# Shaping a minibinder against bacterial thioredoxin

We start with a 91-residue helical minibinder resting against its target, a bacterial thioredoxin.

Target: MQTVASSEFEREALQAEGVVLVDFSASWCGPCRRLEPELNAVAEEMAGQVKVIKVDVDASPDIAEKYGVQGIPQMNVLKGGQVVDRMVGLMPKAQIVTALKRHL

Starting design: MIERIKRIFRKGLLAEGYSEEEVEELFVKFMKMVVGNMLPGYQDKELMKNKEVNEVFDIASDAIAEDEGLTEDELLELYYDLAIEYVEENQ

A model of the two together, with the target as the first chain:
């Protein structure tokens, strides 16, 4: 799972073809650490269908503000550069996969 | 299940050097963080940013997963059930 900086976000998230799952996270966030294995598993299971990226909200506060991130972990689902779904908190891989499939 | 998880929590934190008084206070904060991450509408934004509580969440999660022999998926399933039980018993 790739961490994407502010300078890369346009290319990696907004201009990407297909569905992008954006995980808003921070290094100090305990629950975010528990979500990371689930997201790595999602990225592996859905390789070629969904691109999974991480945005560090401390490194990229401009992106976090743009998307109104008020609590982490938060996952935004982008399609064609537009937010089509939003999930906050912890959830297992299967729930994340089910949510992503609705947008394929 | 709360009492069993509390015993594991206590054991893990005492091993890390926390005092008895700290364990009692931090368990309440830990449970609020579990509830806030598993149940919609229960997030406490100040608690979520608390550096010590985030560290305790990691310590406790590792201790619980190890003691219970849980995969990460199973830990999250346990946290969902734990959150429901806590809310029912404390509200």

The binder's second helix lies against target P31 and L90. Its third runs past target W28, C29 and G30 and offers acidic side chains to target R33 and R34. The fourth reaches target E38 and P92, while a loop touches target Q70.

Every structure and every effect on binding here is computed, not measured. Each design is built on the current lead and compared with it.

## N54A

In the N54A variant, predicted recognition of the target is much poorer. Binder N54 packs against target W28 and C29 and hydrogen-bonds to the G30 backbone. Alanine keeps W28 and a backbone bond to G30 but loses C29. It seems too short to fill this site.

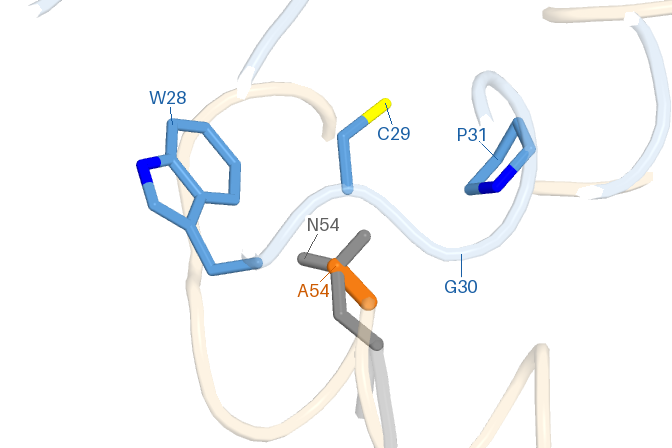
N54A beside target W28, C29, G30 and P31, with the old side chain gray, the new one orange and target residues blue. The close-ups each come from a single predicted structure, whose polar contacts are dashed; the discussion ignores those that don't recur across predictions.

## L76F

Next we try L76F, and modelled binding rises. Leucine touches target E38, L90 and P92. Phenylalanine gives up E38 but adds target R34, L35 and M91, so the larger ring probably fills this mostly hydrophobic patch better. This becomes the current lead.

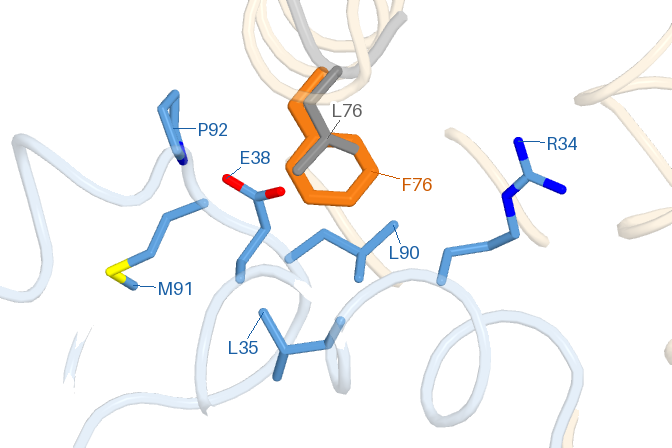
L76F among target R34, L35, E38, L90, M91 and P92.

## D58R/S61V

The D58R/S61V variant's affinity is estimated to be far below the current lead's. In the lead, binder D58 forms salt bridges with target R33 and R34, and binder S61 packs on R34. The variant cannot be placed reliably. Setting arginine against arginines is a plausible cause, though the valine may contribute.

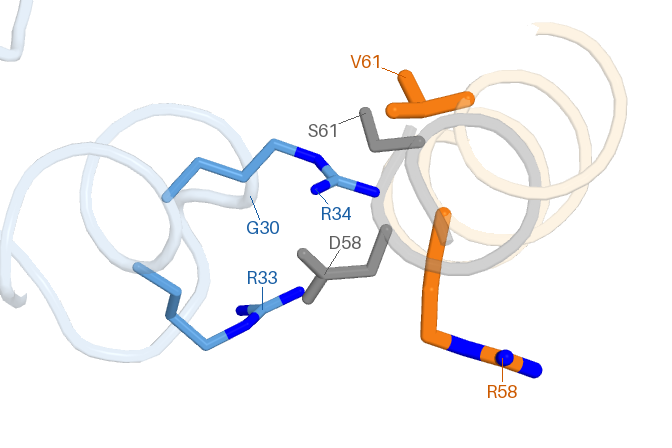
D58R/S61V with target G30, R33 and R34.

## Q43N/D62H/E72K

Following Q43N/D62H/E72K, the binder is predicted to bind far more weakly. Binder Q43 only grazes the target, but binder D62 and E72 both pair with target R34. Removing both acids and adding a positive charge may leave that arginine poorly accommodated, although no dependable structure emerges to check this.

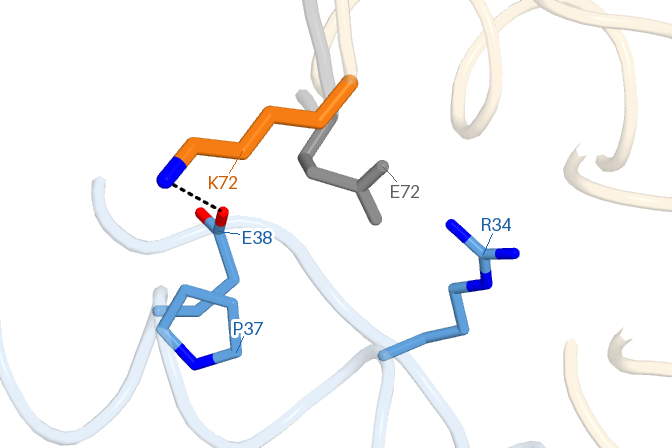
E72K near target R34, P37 and E38.

## K45E/D73Q

K45E/D73Q comes out as probably looser than the current lead. Binder K45 hydrogen-bonds to target Q70, which glutamate only brushes. At binder position 73, glutamine removes a negative charge near target E38 but loses a hydrogen bond to the target's K93 backbone. The lost bonds may outweigh the relief from repulsion.

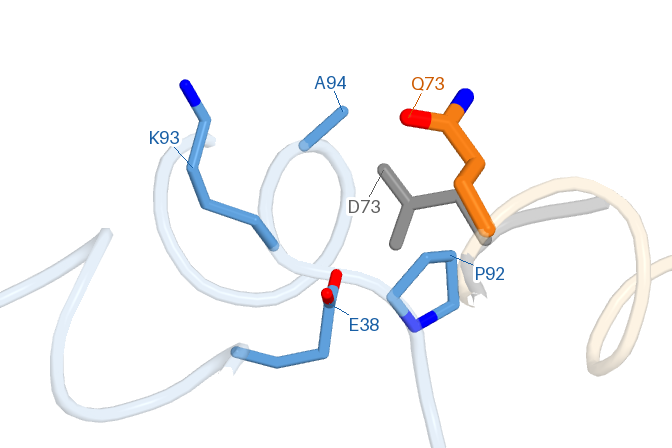
D73Q near target E38, P92, K93 and A94.

## N54H/F57L/D62H

Introducing N54H/F57L/D62H is expected to lower binding sharply. In the lead, binder N54 sits at target W28, C29 and G30, binder F57 covers target G30, P31, R34 and L90, and binder D62 pairs with R34. With all of them changed, the binder finds no convincing placement, and we cannot apportion the blame.

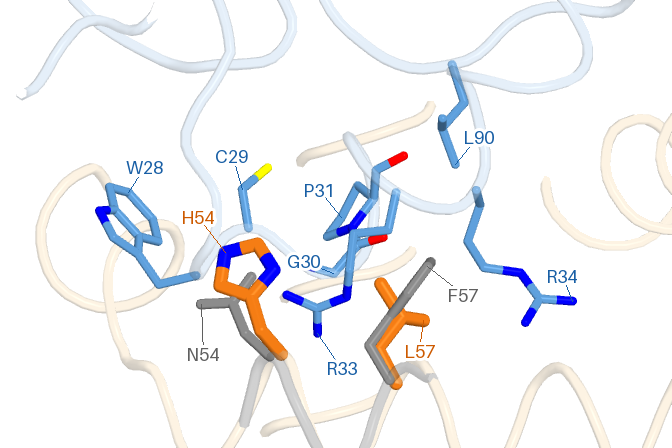
N54H/F57L laid onto the earlier design's pose, near target W28, C29, G30, P31, R33, R34 and L90.

## N37R/K49R/E72D

In the N37R/K49R/E72D variant, modelled recognition is much poorer. Binder R37 keeps asparagine's contacts with target P31 and L90 and adds a bond to the target's I72 backbone. Binder R49 gains a salt bridge to target D58.

Binder D72, however, sits near the like-charged target E38 while still pairing with target R34, and binder F57 and D58 lose their contacts with R34. That disruption may outweigh the new bonds.

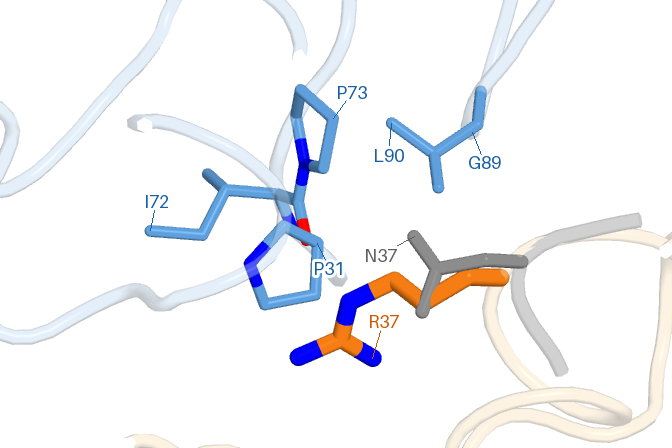
N37R among target P31, I72, P73, G89 and L90.

## N37Y/N54I/E77D

With N37Y/N54I/E77D, binding drops steeply in the prediction. Tyrosine at binder position 37 adds contacts with target C29, I72 and P73, but binder M33 and M48 lose packing, perhaps through crowding. Binder I54 keeps only target W28, losing C29 and the bond to G30, which echoes the trouble with alanine. Binder position 77 stays peripheral.

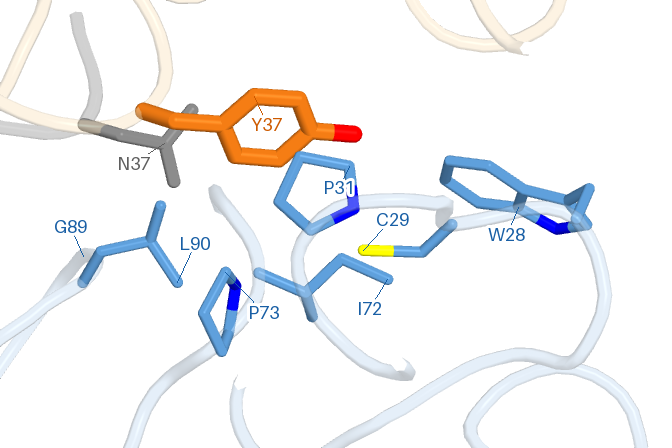
N37Y among target W28, C29, P31, I72, P73, G89 and L90.

## N37D/F57M/E77D

For N37D/F57M/E77D, estimated affinity is far lower than the current lead's. Binder D37 gains a salt bridge to target R34, but binder M57 retains only R34 from phenylalanine's broad footprint. The binder shifts, and its K45 leaves target Q70. Position 77 again hardly participates, so the lost ring or the new charge is the likelier cause.

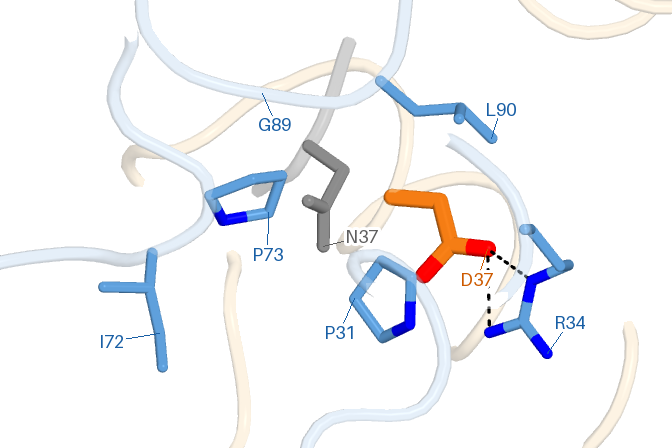
N37D with target P31, R34, I72, P73, G89 and L90.

## S61D/E77K

After S61D/E77K, we expect much weaker binding. Binder D61 adds a salt bridge to target R34, while binder K77 makes no lasting contact. Meanwhile binder D58 loses its own bridge to R34, and binder F57 loses target R34 and L90. The extra acid may simply compete for an arginine that already has partners.

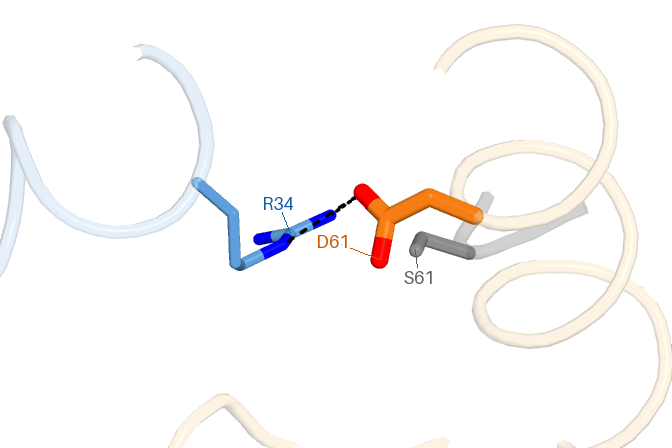
S61D beside target R34.

## F57L/L75R

F57L/L75R is predicted to be far looser than the current lead. Leucine replaces the ring spanning target G30, P31, R34 and L90, and arginine replaces a leucine that skims R34. No trustworthy complex results. Either reduced packing or charge repulsion could be responsible.

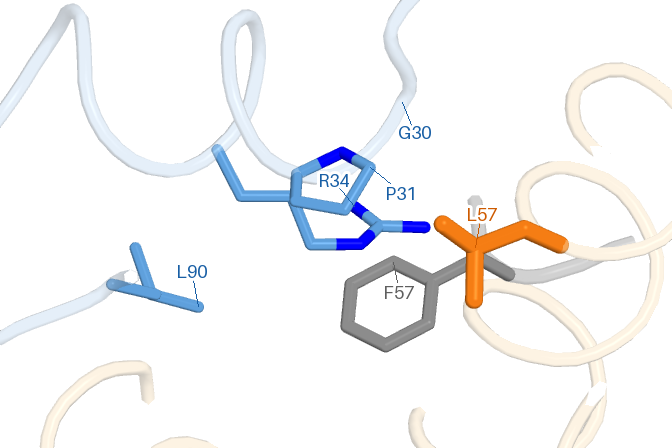
F57L near target G30, P31, R34 and L90.

## K49R

Introducing K49R should leave predicted binding about where it is. Lysine and arginine both lie against target W28, so either long, positive side chain appears to serve. This also suggests that K49R alone does not explain the earlier N37R/K49R/E72D result. We keep lysine.

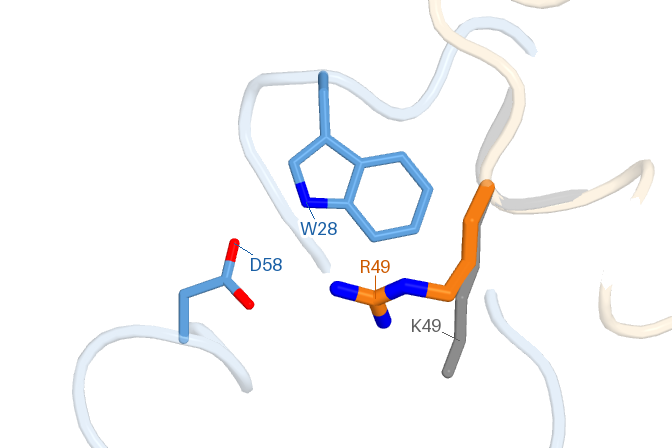
K49R near target W28 and D58.

## Q43K/M48Q/D73S

In the Q43K/M48Q/D73S variant, computed recognition is better. Binder K43 packs on target G71, which glutamine only grazed. Binder Q48 turns methionine's packing at target G71 and I72 into hydrogen bonds to the Q70 and I72 backbone, while still touching G71. Binder S73 gives up target P92 and K93 but replaces repulsion from target E38 with a hydrogen bond.

Better polar matching plausibly explains the gain, though no mutation is isolated. All three enter the current lead.

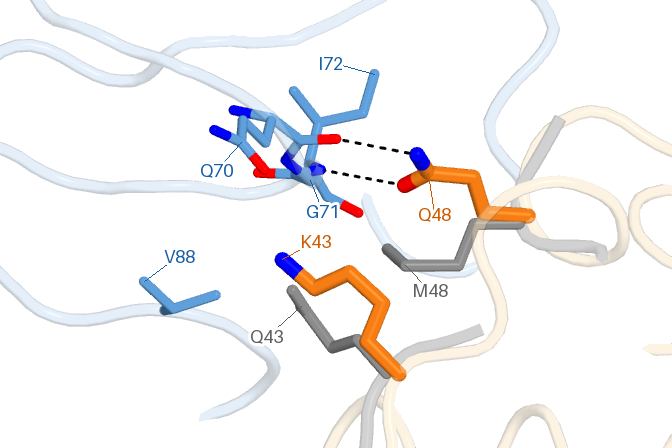
M48Q/Q43K along target Q70, G71, I72 and V88.

## K32L/K49R/E72N

We try K32L/K49R/E72N, and modelled binding holds steady. Binder position 32 makes no persistent contact either way, and binder R49 stays on target W28. Binder N72 trades glutamate's salt bridge with target R34 for hydrogen bonds to R34 and E38, while binder D58 loses its bridge to R34. Gains and losses may cancel, and the lead is unchanged.

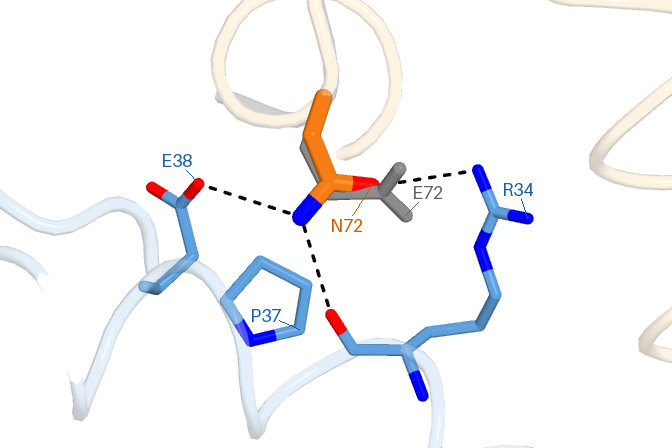
E72N beside target R34, P37 and E38.

## S61H/E72N

The S61H/E72N variant's affinity is estimated to be higher than the current lead's. Binder H61 packs on target R34, as serine did, but offers a broader surface. Binder N72 bonds to the R34 backbone and target E38, and this time binder D58 keeps its bridge. Binder Y79 picks up target L90 as F57 releases it.

Since E72N brought no net gain in its previous company, histidine or the pairing may be what matters. We carry both forward.

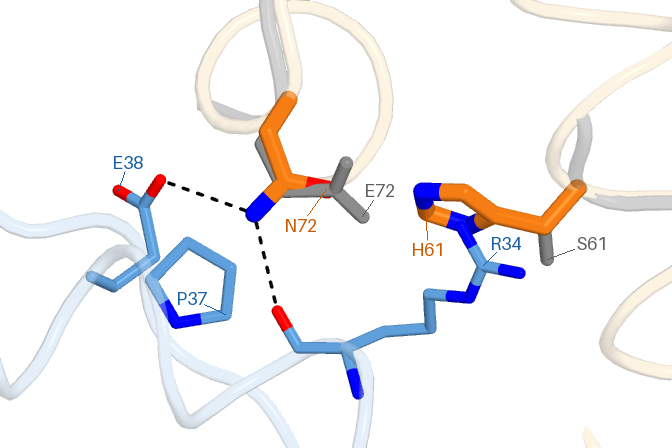
E72N/S61H around target R34, P37 and E38.

## M33Y/V56L

Following M33Y/V56L, predicted binding is much weaker. Binder Y33 touches target P31 just as methionine did, and position 56 has no stable contact. Elsewhere, binder N37 loses its packing on target L90, N54 its packing on target G30, and Q48 its bond to target Q70. Added bulk may disturb the fit, but the direct contacts do not explain the drop.

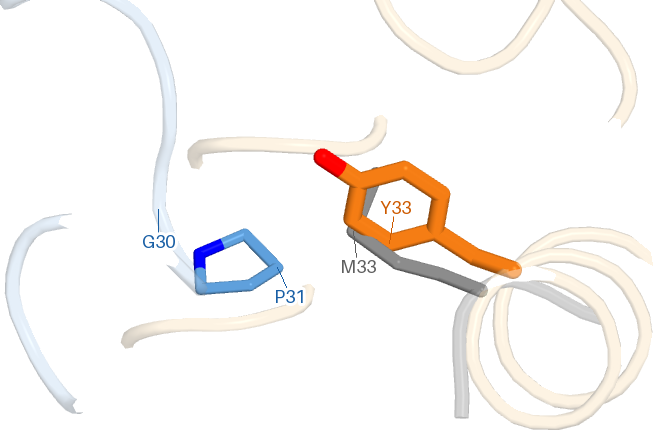
M33Y near target G30 and P31.

## Q43K/M48Q/S61H/E72N/D73S/L76F

These mutations together give the best design overall, with a confidently modelled interface and far stronger predicted binding than the start.

Final design: MIERIKRIFRKGLLAEGYSEEEVEELFVKFMKMVVGNMLPGYKDKELQKNKEVNEVFDIAHDAIAEDEGLTNSELFELYYDLAIEYVEENQ

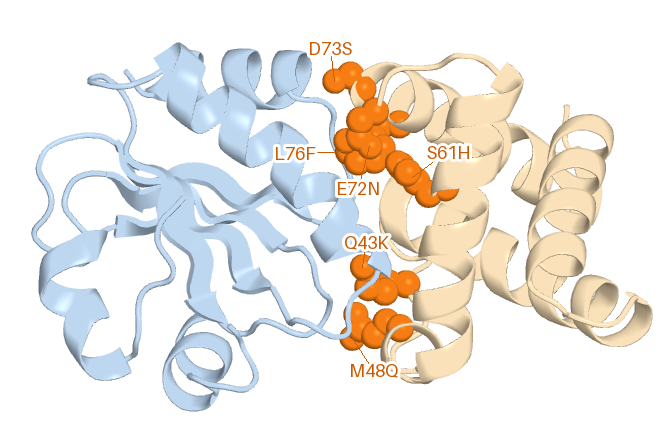
The final complex, with the target pale blue, the binder pale orange and side chains that differ from the start as orange spheres.

So what does this target want? The clearest evidence from the predictions favors phenylalanine at binder position 76, against target L35, L90, M91 and P92, and asparagine at binder position 54, beside target W28, C29 and G30. They also favor keeping binder M33, N37 and F57 around target P31, although those were only changed alongside other mutations.

Around target R33 and R34, the predictions favor the binder's acidic D58 and D62, with H61 packing alongside. Near target E38, they favor the neutral hydrogen-bonding side chains of binder N72 and S73. Along target Q70 to I72, they favor long polar side chains, binder K43, K45 and Q48, with either lysine or arginine at binder position 49 on target W28.

They argue against positive charges facing the target's arginines, extra acids crowding R34 or E38, and any new contact that costs the packing around P31.